The target was a UPF0033 domain-containing protein from Alphaproteobacteria.

Target sequence: MKNKNSEPKYFLDITKEVCPITFVRVRLQIEKMSPNEILEVLLQGEEPMSSILSSVEELGHTILSVDLDPPSDKVSPPIYRALIKSQAKGKDN

Starting binder sequence: SSSIMKPIFRALDAVLDVLTEEEIEEIVENFRGREIKTLEDQVKVLEYFKKRIEEKAPEKNREAVRKAKKLIDRVIDELRRAS

The two are predicted to dock like this:
Amino acid sequence: MKNKNSEPKYFLDITKEVCPITFVRVRLQIEKMSPNEILEVLLQGEEPMSSILSSVEELGHTILSVDLDPPSDKVSPPIYRALIKSQAKGKDN
Amino acid sequence: SSSIMKPIFRALDAVLDVLTEEEIEEIVENFRGREIKTLEDQVKVLEYFKKRIEEKAPEKNREAVRKAKKLIDRVIDELRRAS
């Protein structure tokens, strides 16, 4: 098993959920993660994807990548795969 | 596109600092299979979170509860003005 910092350790499929419940699910999952662990999340729709990921960044976590899943825009609304790296809270200052 | 979602998420983030994972999962389960489409539906979600915080308040940090409720009320007011 390869569980390196660059590979997702957690997976969350929220394509069947709606905002604001989607954000709650992501936030709960990230809260359980140690720093530098990676969450792979599936999100449906450009606006939920954008608003959720922007809010995750405001909380201090890093968006490593966002890609279409599948790699085409034939699914409507499109599904996005995002990789989120958990960051330590700002204790270090 | 909806700029109102981020204020909703910020209010919920404050709520999530107050409630335990088990308490939050109970709330989320309450909304399983329900449609959340309109701004008023968003208000109902926020009101439900606020109700659960009030029920748990004696066990929680006083300032965290106050902050979460204040943010929820502000966002509900914004949503109602937009609808």

No binding was measured, and every structure and effect described here is a prediction.

## Candidate 1

After mutation of Leu16 to Arg and Val45 to Phe, the starting binder was predicted to bind far more loosely. Leu16, in its first helix, had rested against target Val24 and Arg27, whereas arginine paired with target Glu31. Phe45, in the third helix, still touched target Pro20. The binder shifted, and its Lys6 let go of target Ser54 and Glu58. The new salt bridge apparently did not make up for the disrupted fit.

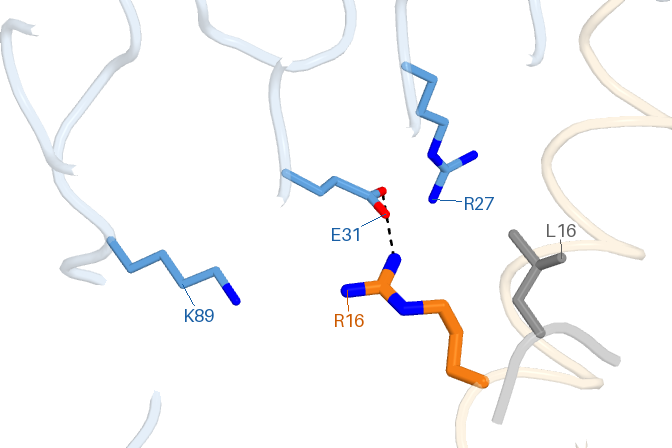
Leu16 to Arg near target Arg27 and Glu31, with the old binder overlaid on the new pose, the old side chain gray, the new one orange and target residues blue. Each close-up shows one of several predicted models, with close polar atoms joined by dashes; a bond that most other predictions lack is treated as absent in the text.

## Candidate 2

Binder Leu12 to Ser with Gln42 to Leu: a probable large impairment. No reliable binding arrangement emerged. In the reference, still the starting design, these residues met target Pro20, and Gln42 also hydrogen-bonded to the backbone of target Cys19. Serine offers little nonpolar surface and a leucine side chain cannot make that bond, so either mutation could have contributed.

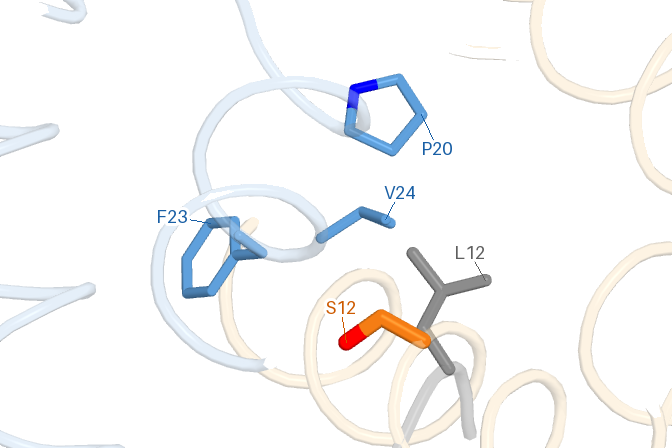
Leu12 to Ser beside target Pro20, Phe23 and Val24.

## Candidate 3

Between the reference and a candidate carrying Ser2 to Tyr, Phe9 to Asn, Asp13 to Gln and Asp17 to Tyr, the better predicted binder was the reference. Asn9 hydrogen-bonded to target Ser55 but lost the phenylalanine's reach to target Pro20, Ser51 and Ile52. Replacing the aspartates removed their salt bridges to target Arg27, and neither tyrosine found a steady partner. Reduced packing and lost charge pairing were both plausible costs.

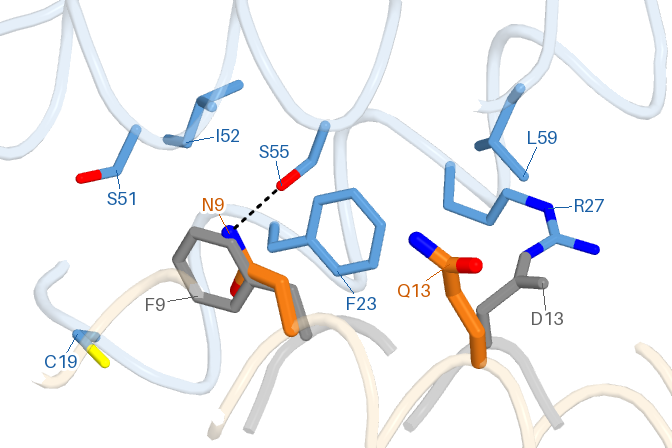
Phe9 to Asn and Asp13 to Gln among target Phe23, Arg27, Ser51, Ile52 and Ser55.

## Candidate 4

The candidate with Asp17 to Asn, Glu21 to Leu, Phe31 to Trp and Arg32 to Tyr was dropped, with much poorer predicted binding. Neutral Asn17 no longer paired with target Arg27, and Trp31 lost the phenylalanine's contact with target Ile21. Leu21 moved from target Lys32 to target Leu28. Tyr32 touched target Val18 and removed a positive charge near target Arg25, but the whole binder shifted, obscuring individual effects.

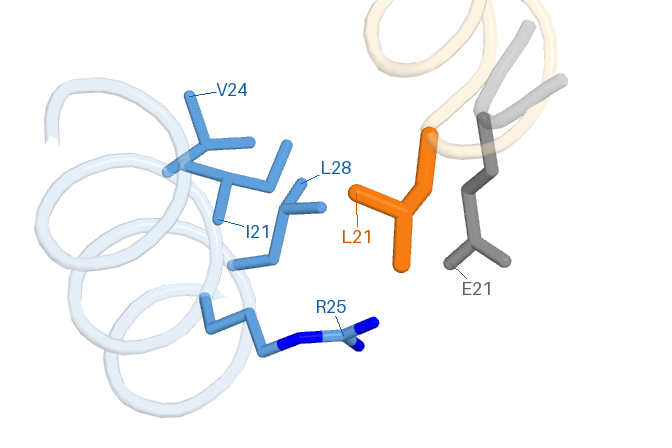
Glu21 to Leu near target Val24, Arg25 and Leu28, with the old binder overlaid on the new pose.

## Candidate 5

With Lys6 to Arg and Phe9 to His, the binder's predicted hold on the target was stronger. Arg6 kept the salt bridge to target Glu58, though not the hydrogen bond to target Ser54. His9 left target Pro20 but stayed against target Phe23, Ser51, Ile52 and Ser55, adding a hydrogen bond to Ser55. A polar ring may suit this partly polar site because it bonds while preserving packing that asparagine had lost. The mutations were not tested separately, and both entered the new reference.

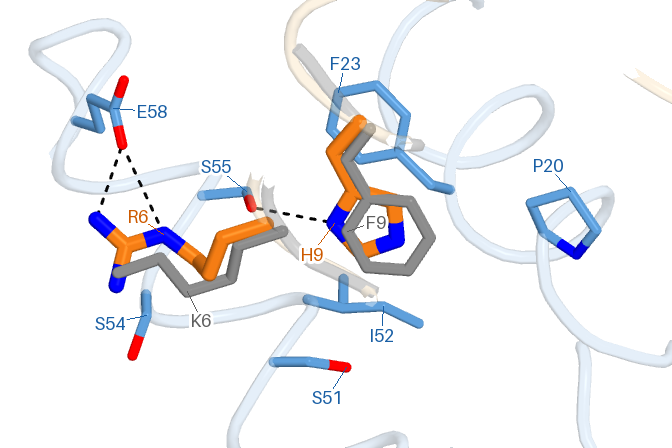
Phe9 to His and Lys6 to Arg beside target Phe23, Ser51, Ile52, Ser54, Ser55 and Glu58.

## Candidate 6

After Leu16 to Ile and Val28 to Leu, the binder likely bound about as before. Ile16 covered target Val24 and Arg27 as leucine had. Binder Leu28, in the second helix, retained target Ile21 and Val24 and also reached Arg25. These conservative aliphatic swaps seemed to be tolerated, and the reference stayed unchanged.

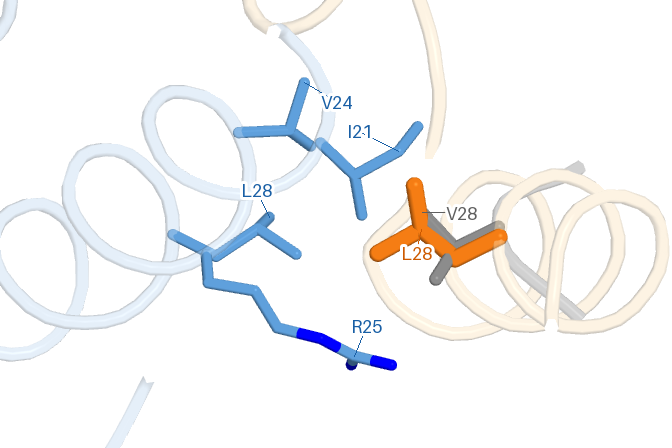
Val28 to Leu beside target Ile21, Val24, Arg25 and Leu28.

## Candidate 7

Binder Ile8 to Val with Phe31 to Trp: a probable impairment. Position 8 still touched target Pro20, and position 31 still touched target Ile21. The contacts therefore did not explain the decline, although a shorter chain or a bulkier ring might fit less snugly.

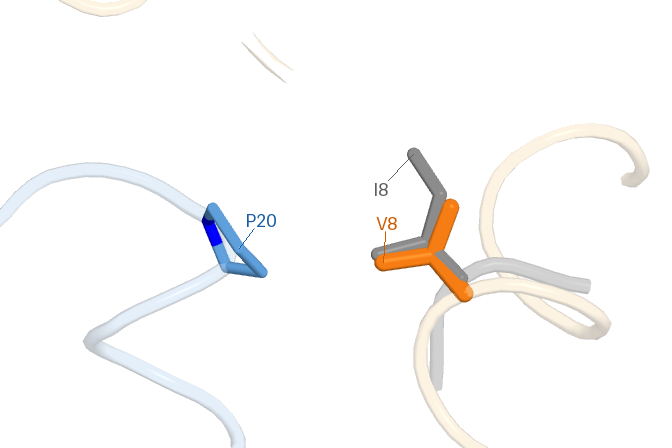
Ile8 to Val beside target Pro20.

## Candidate 8

Of the reference and the candidate with Asp13 to Leu and Leu16 to Tyr, the reference was by far the better predicted binder. Leu13 lay against target Phe23 and Leu59 but gave up the salt bridge and backbone hydrogen bond with target Arg27. Binder Asp17 lost its pairing with that arginine too. Tyr16 reached target Leu28 instead of Val24. Extra hydrophobic bulk appeared to be a poor exchange for the charge network and original packing.

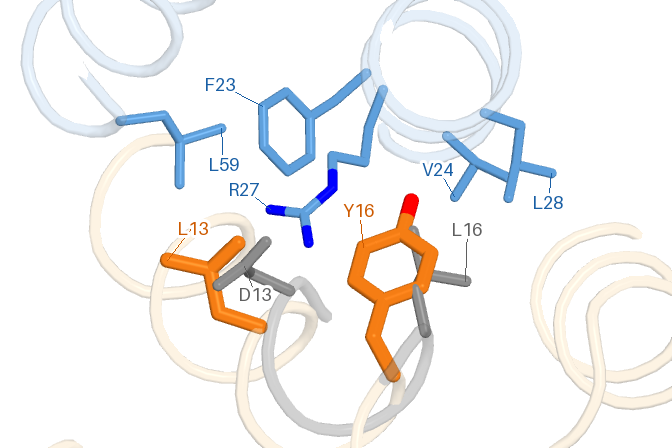
Asp13 to Leu and Leu16 to Tyr among target Phe23, Val24, Arg27, Leu28 and Leu59.

## Candidate 9

The candidate with Leu16 to Ile and Gln42 to Phe brought no clear predicted gain or loss, and was not carried forward. Ile16 again preserved the contacts with target Val24 and Arg27. Phe42 stayed on target Pro20 without the hydrogen bond to the target Cys19 backbone. That bond therefore looked dispensable, at least with an aromatic ring in its place.

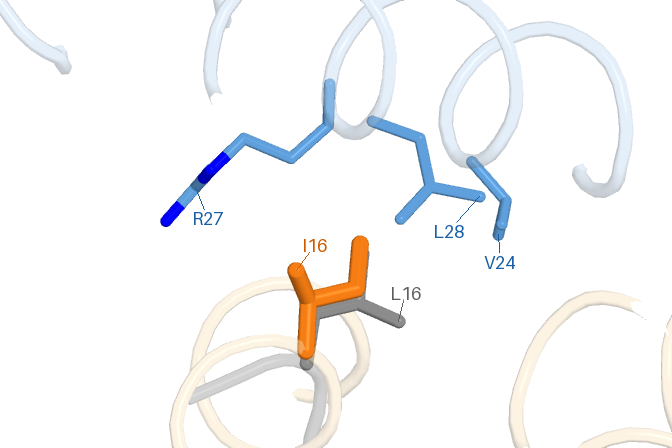
Leu16 to Ile beside target Val24, Arg27 and Leu28.

## Candidate 10

With Ser3 to Asn and Leu12 to Phe, the binder's modelled hold was much weaker. Position 3 had no steady partner before or after. Phe12 touched target Val24 instead of Pro20 and Phe23, while binder Met5 lost target Pro20 and binder Leu16 lost target Val24. The ring was the likelier cause, perhaps being too bulky to sit where leucine had.

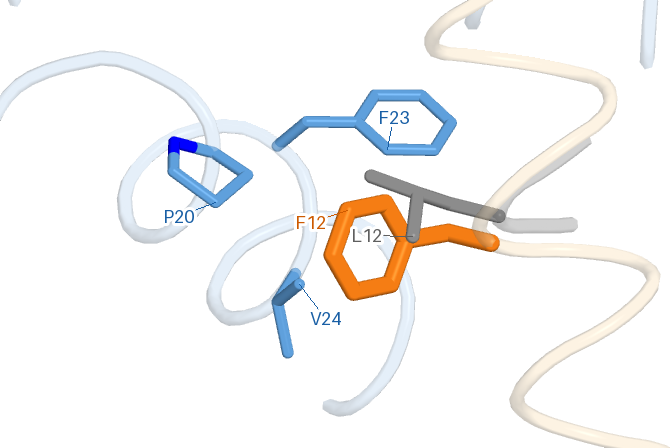
Leu12 to Phe beside target Pro20, Phe23 and Val24.

## Candidate 11

After Val15 to Ala, Ile24 to Thr, Val28 to Leu and Tyr48 to His, the binder was expected to bind more tightly. Positions 15 and 48 made no steady target contact in either form. Thr24 still met target Leu28, and binder Leu28 still met target Ile21 and Val24. Elsewhere, binder Ile36 gained target Ile21, and binder Arg32 no longer sat close to the like-charged target Arg25.

A subtle repacking may have helped, but no single mutation could be credited, and Val28 to Leu had brought no gain in candidate 6. All four were carried into the new reference.

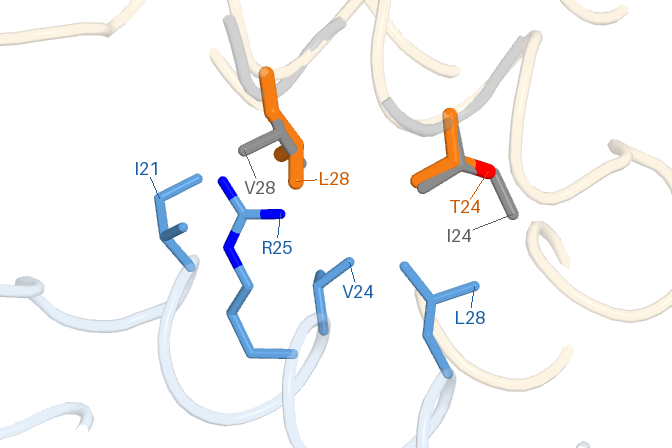
Val28 to Leu and Ile24 to Thr beside target Ile21, Val24, Arg25 and Leu28.

## Candidate 12

Binder Ser2 to Leu, Met5 to His, His9 to Trp and Glu25 to Gln: a probable large impairment. Position 2 stayed free of steady contact. His5 left target Pro20 and Ser51 to hydrogen-bond with Glu47. Trp9 lost target Ser51, Ile52 and the bond to Ser55, reaching Glu58 and Leu59 instead, which suggested it was too large for the histidine's site. Gln25 gave up a salt bridge to target Arg25, and binder Ile36 and Gln42 lost their packing against target Pro20.

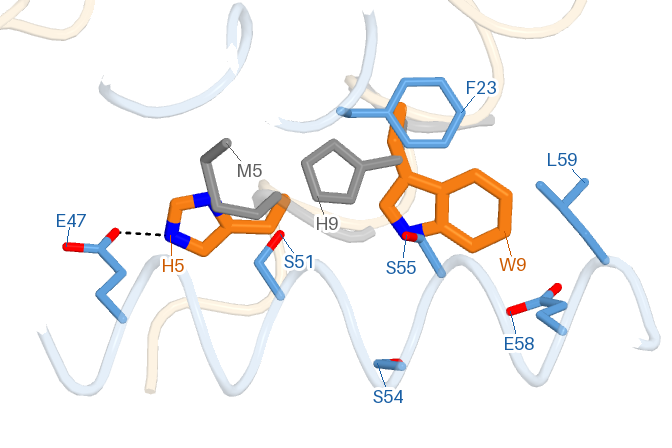
His9 to Trp and Met5 to His among target Phe23, Glu47, Ser51, Ser55, Glu58 and Leu59.

## Candidate 13

Between the reference and the candidate with Ser2 to Ala and Leu16 to His, the predictions strongly favored the reference. Ala2 only grazed target Glu47, making position 16 the likelier cause. His16 left target Val24 and hydrogen-bonded to Glu31, while binder Asp13 lost its backbone hydrogen bond with target Arg27. As with arginine earlier, a polar link to Glu31 did not seem to replace aliphatic packing against Val24.

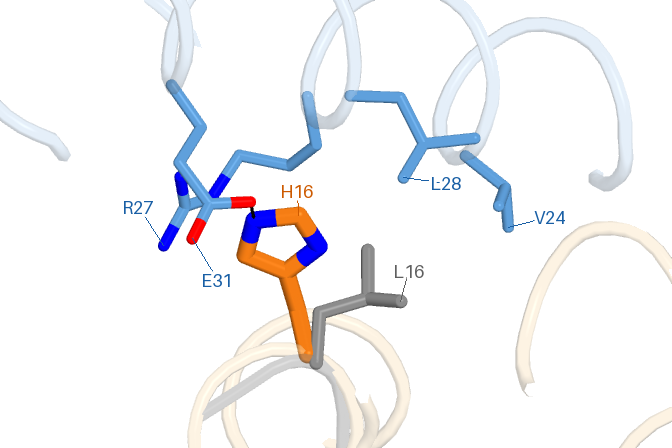
Leu16 to His beside target Val24, Arg27, Leu28 and Glu31.

## Candidate 14

The candidate with Arg10 to Ile, Leu16 to Val, Gln42 to Glu and Phe49 to Ile was dropped, its predicted binding far poorer. It had no dependable pose from which to read contacts. The mutations removed the arginine that paired with target Glu58, shortened the side chain over target Val24, and put a charge where glutamine had met target Cys19 and Pro20. Phe49 had only brushed target Val24. Their effects could not be separated.

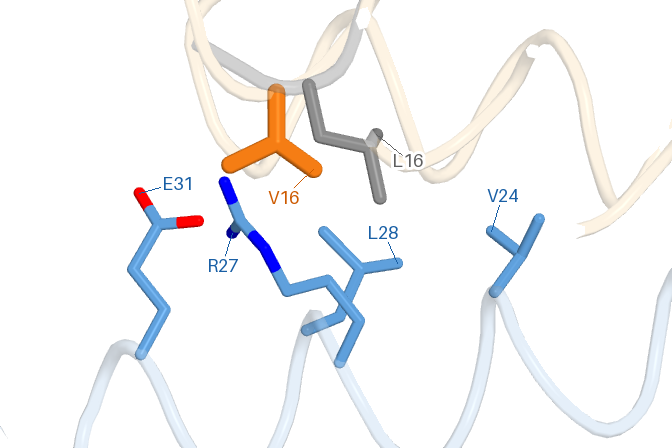
Leu16 to Val near target Val24, Arg27, Leu28 and Glu31, with the candidate overlaid on the reference pose.

## Candidate 15

With His9 to Phe, Asp13 to Phe, Asp17 to Glu and Glu21 to Leu, the binder's computed hold was much weaker. Phe9 kept the histidine's packing but could not hydrogen-bond to target Ser55. Neither Phe13 nor Glu17 paired with target Arg27, and Leu21 forfeited a salt bridge to target Lys32. Binder Glu25 switched from target Arg25 to Lys32. The broad loss of polar anchoring probably outweighed the added nonpolar surface.

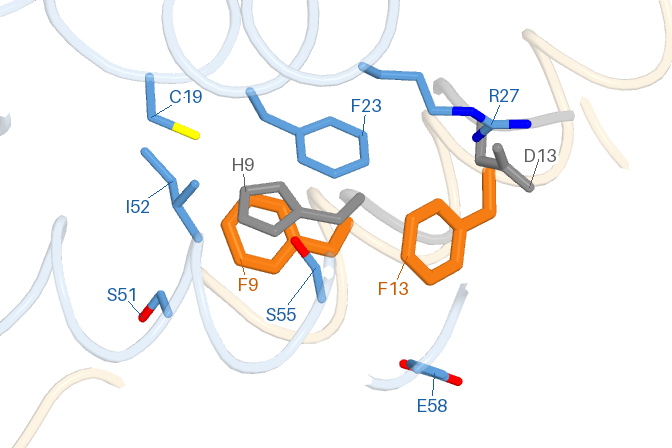
His9 to Phe and Asp13 to Phe among target Phe23, Arg27, Ser51, Ile52, Ser55 and Glu58.

## Candidate 16

After Asp17 to Glu and Glu25 to Trp, the binder likely bound much as before, so the reference was retained. With binder Asp13 present, Glu17 kept the salt bridge to target Arg27, suggesting either acid could serve there. Trp25 exchanged a salt bridge with target Arg25 for packing against that arginine and target Leu28, apparently an even trade.

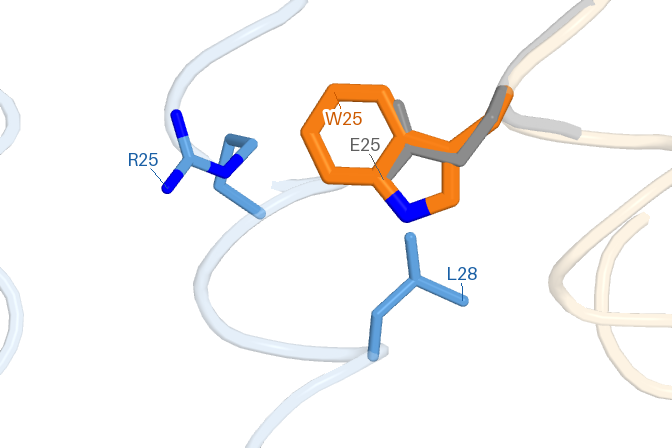
Glu25 to Trp beside target Arg25 and Leu28.

## Candidate 17

Binder Leu12 to Phe, Asp13 to Arg, Asp17 to Tyr and Leu28 to Asp: a probable large impairment. The complex could not be modelled with confidence. The acids facing target Arg27 were gone, one replaced by a potentially repulsive positive charge. Asp28 put a charge where leucine had covered target Ile21 and Val24, and Phe12 repeated a mutation from an earlier poor candidate. Any of these could have contributed.

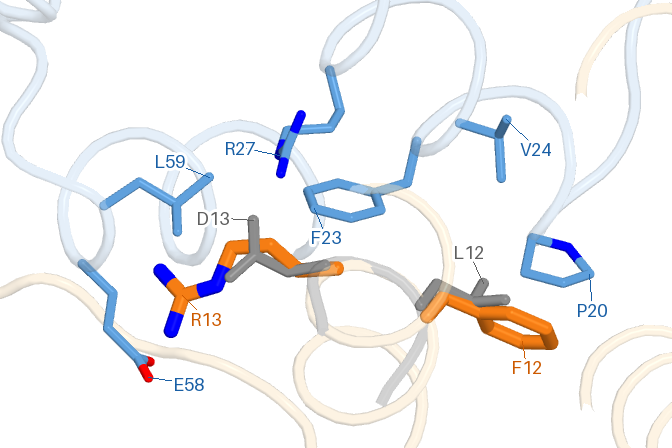
Asp13 to Arg and Leu12 to Phe near target Pro20, Phe23, Val24 and Arg27, with the candidate overlaid on the reference pose.

## Final design and target preferences

Candidate 11 was the best overall, with a confidently modelled interface and far better predicted binding than the start. It carried Lys6 to Arg, Phe9 to His, Val15 to Ala, Ile24 to Thr, Val28 to Leu and Tyr48 to His.

Final binder sequence: SSSIMRPIHRALDAALDVLTEEETEEILENFRGREIKTLEDQVKVLEHFKKRIEEKAPEKNREAVRKAKKLIDRVIDELRRAS

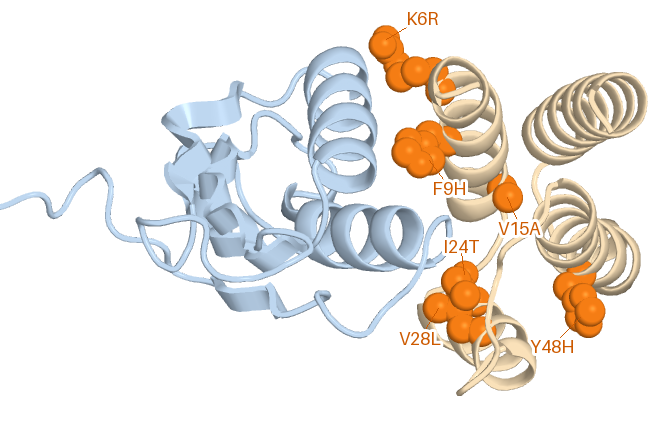
The final complex, with the target pale blue, the binder pale orange and side chains that differ from the start as orange spheres.

The predictions favored a mostly aliphatic cover over target Pro20, Ile21, Phe23 and Val24, supplied by binder Met5, Ile8, Leu12, Leu16, Leu28, Ile36 and Val45. Leucine was preferred at position 12, and leucine or isoleucine at 16. Binder His9 combined ring packing with a hydrogen bond to target Ser55.

Around this core, the predictions favored complementary charges: binder Arg6 and Arg10 facing target Glu58, binder Asp13 and an acid at 17 facing target Arg27, and binder Glu21 facing target Lys32. Binder position 25 tolerated glutamate or tryptophan, and position 42 glutamine or phenylalanine.

Although the mutations were tested in combination, the predictions argued against replacing Asp13, removing the charge at 17, using tryptophan at 9 or 31, or putting polar or aromatic side chains at 12 and 16. New polar contacts did not appear to pay when they came at the expense of this core packing.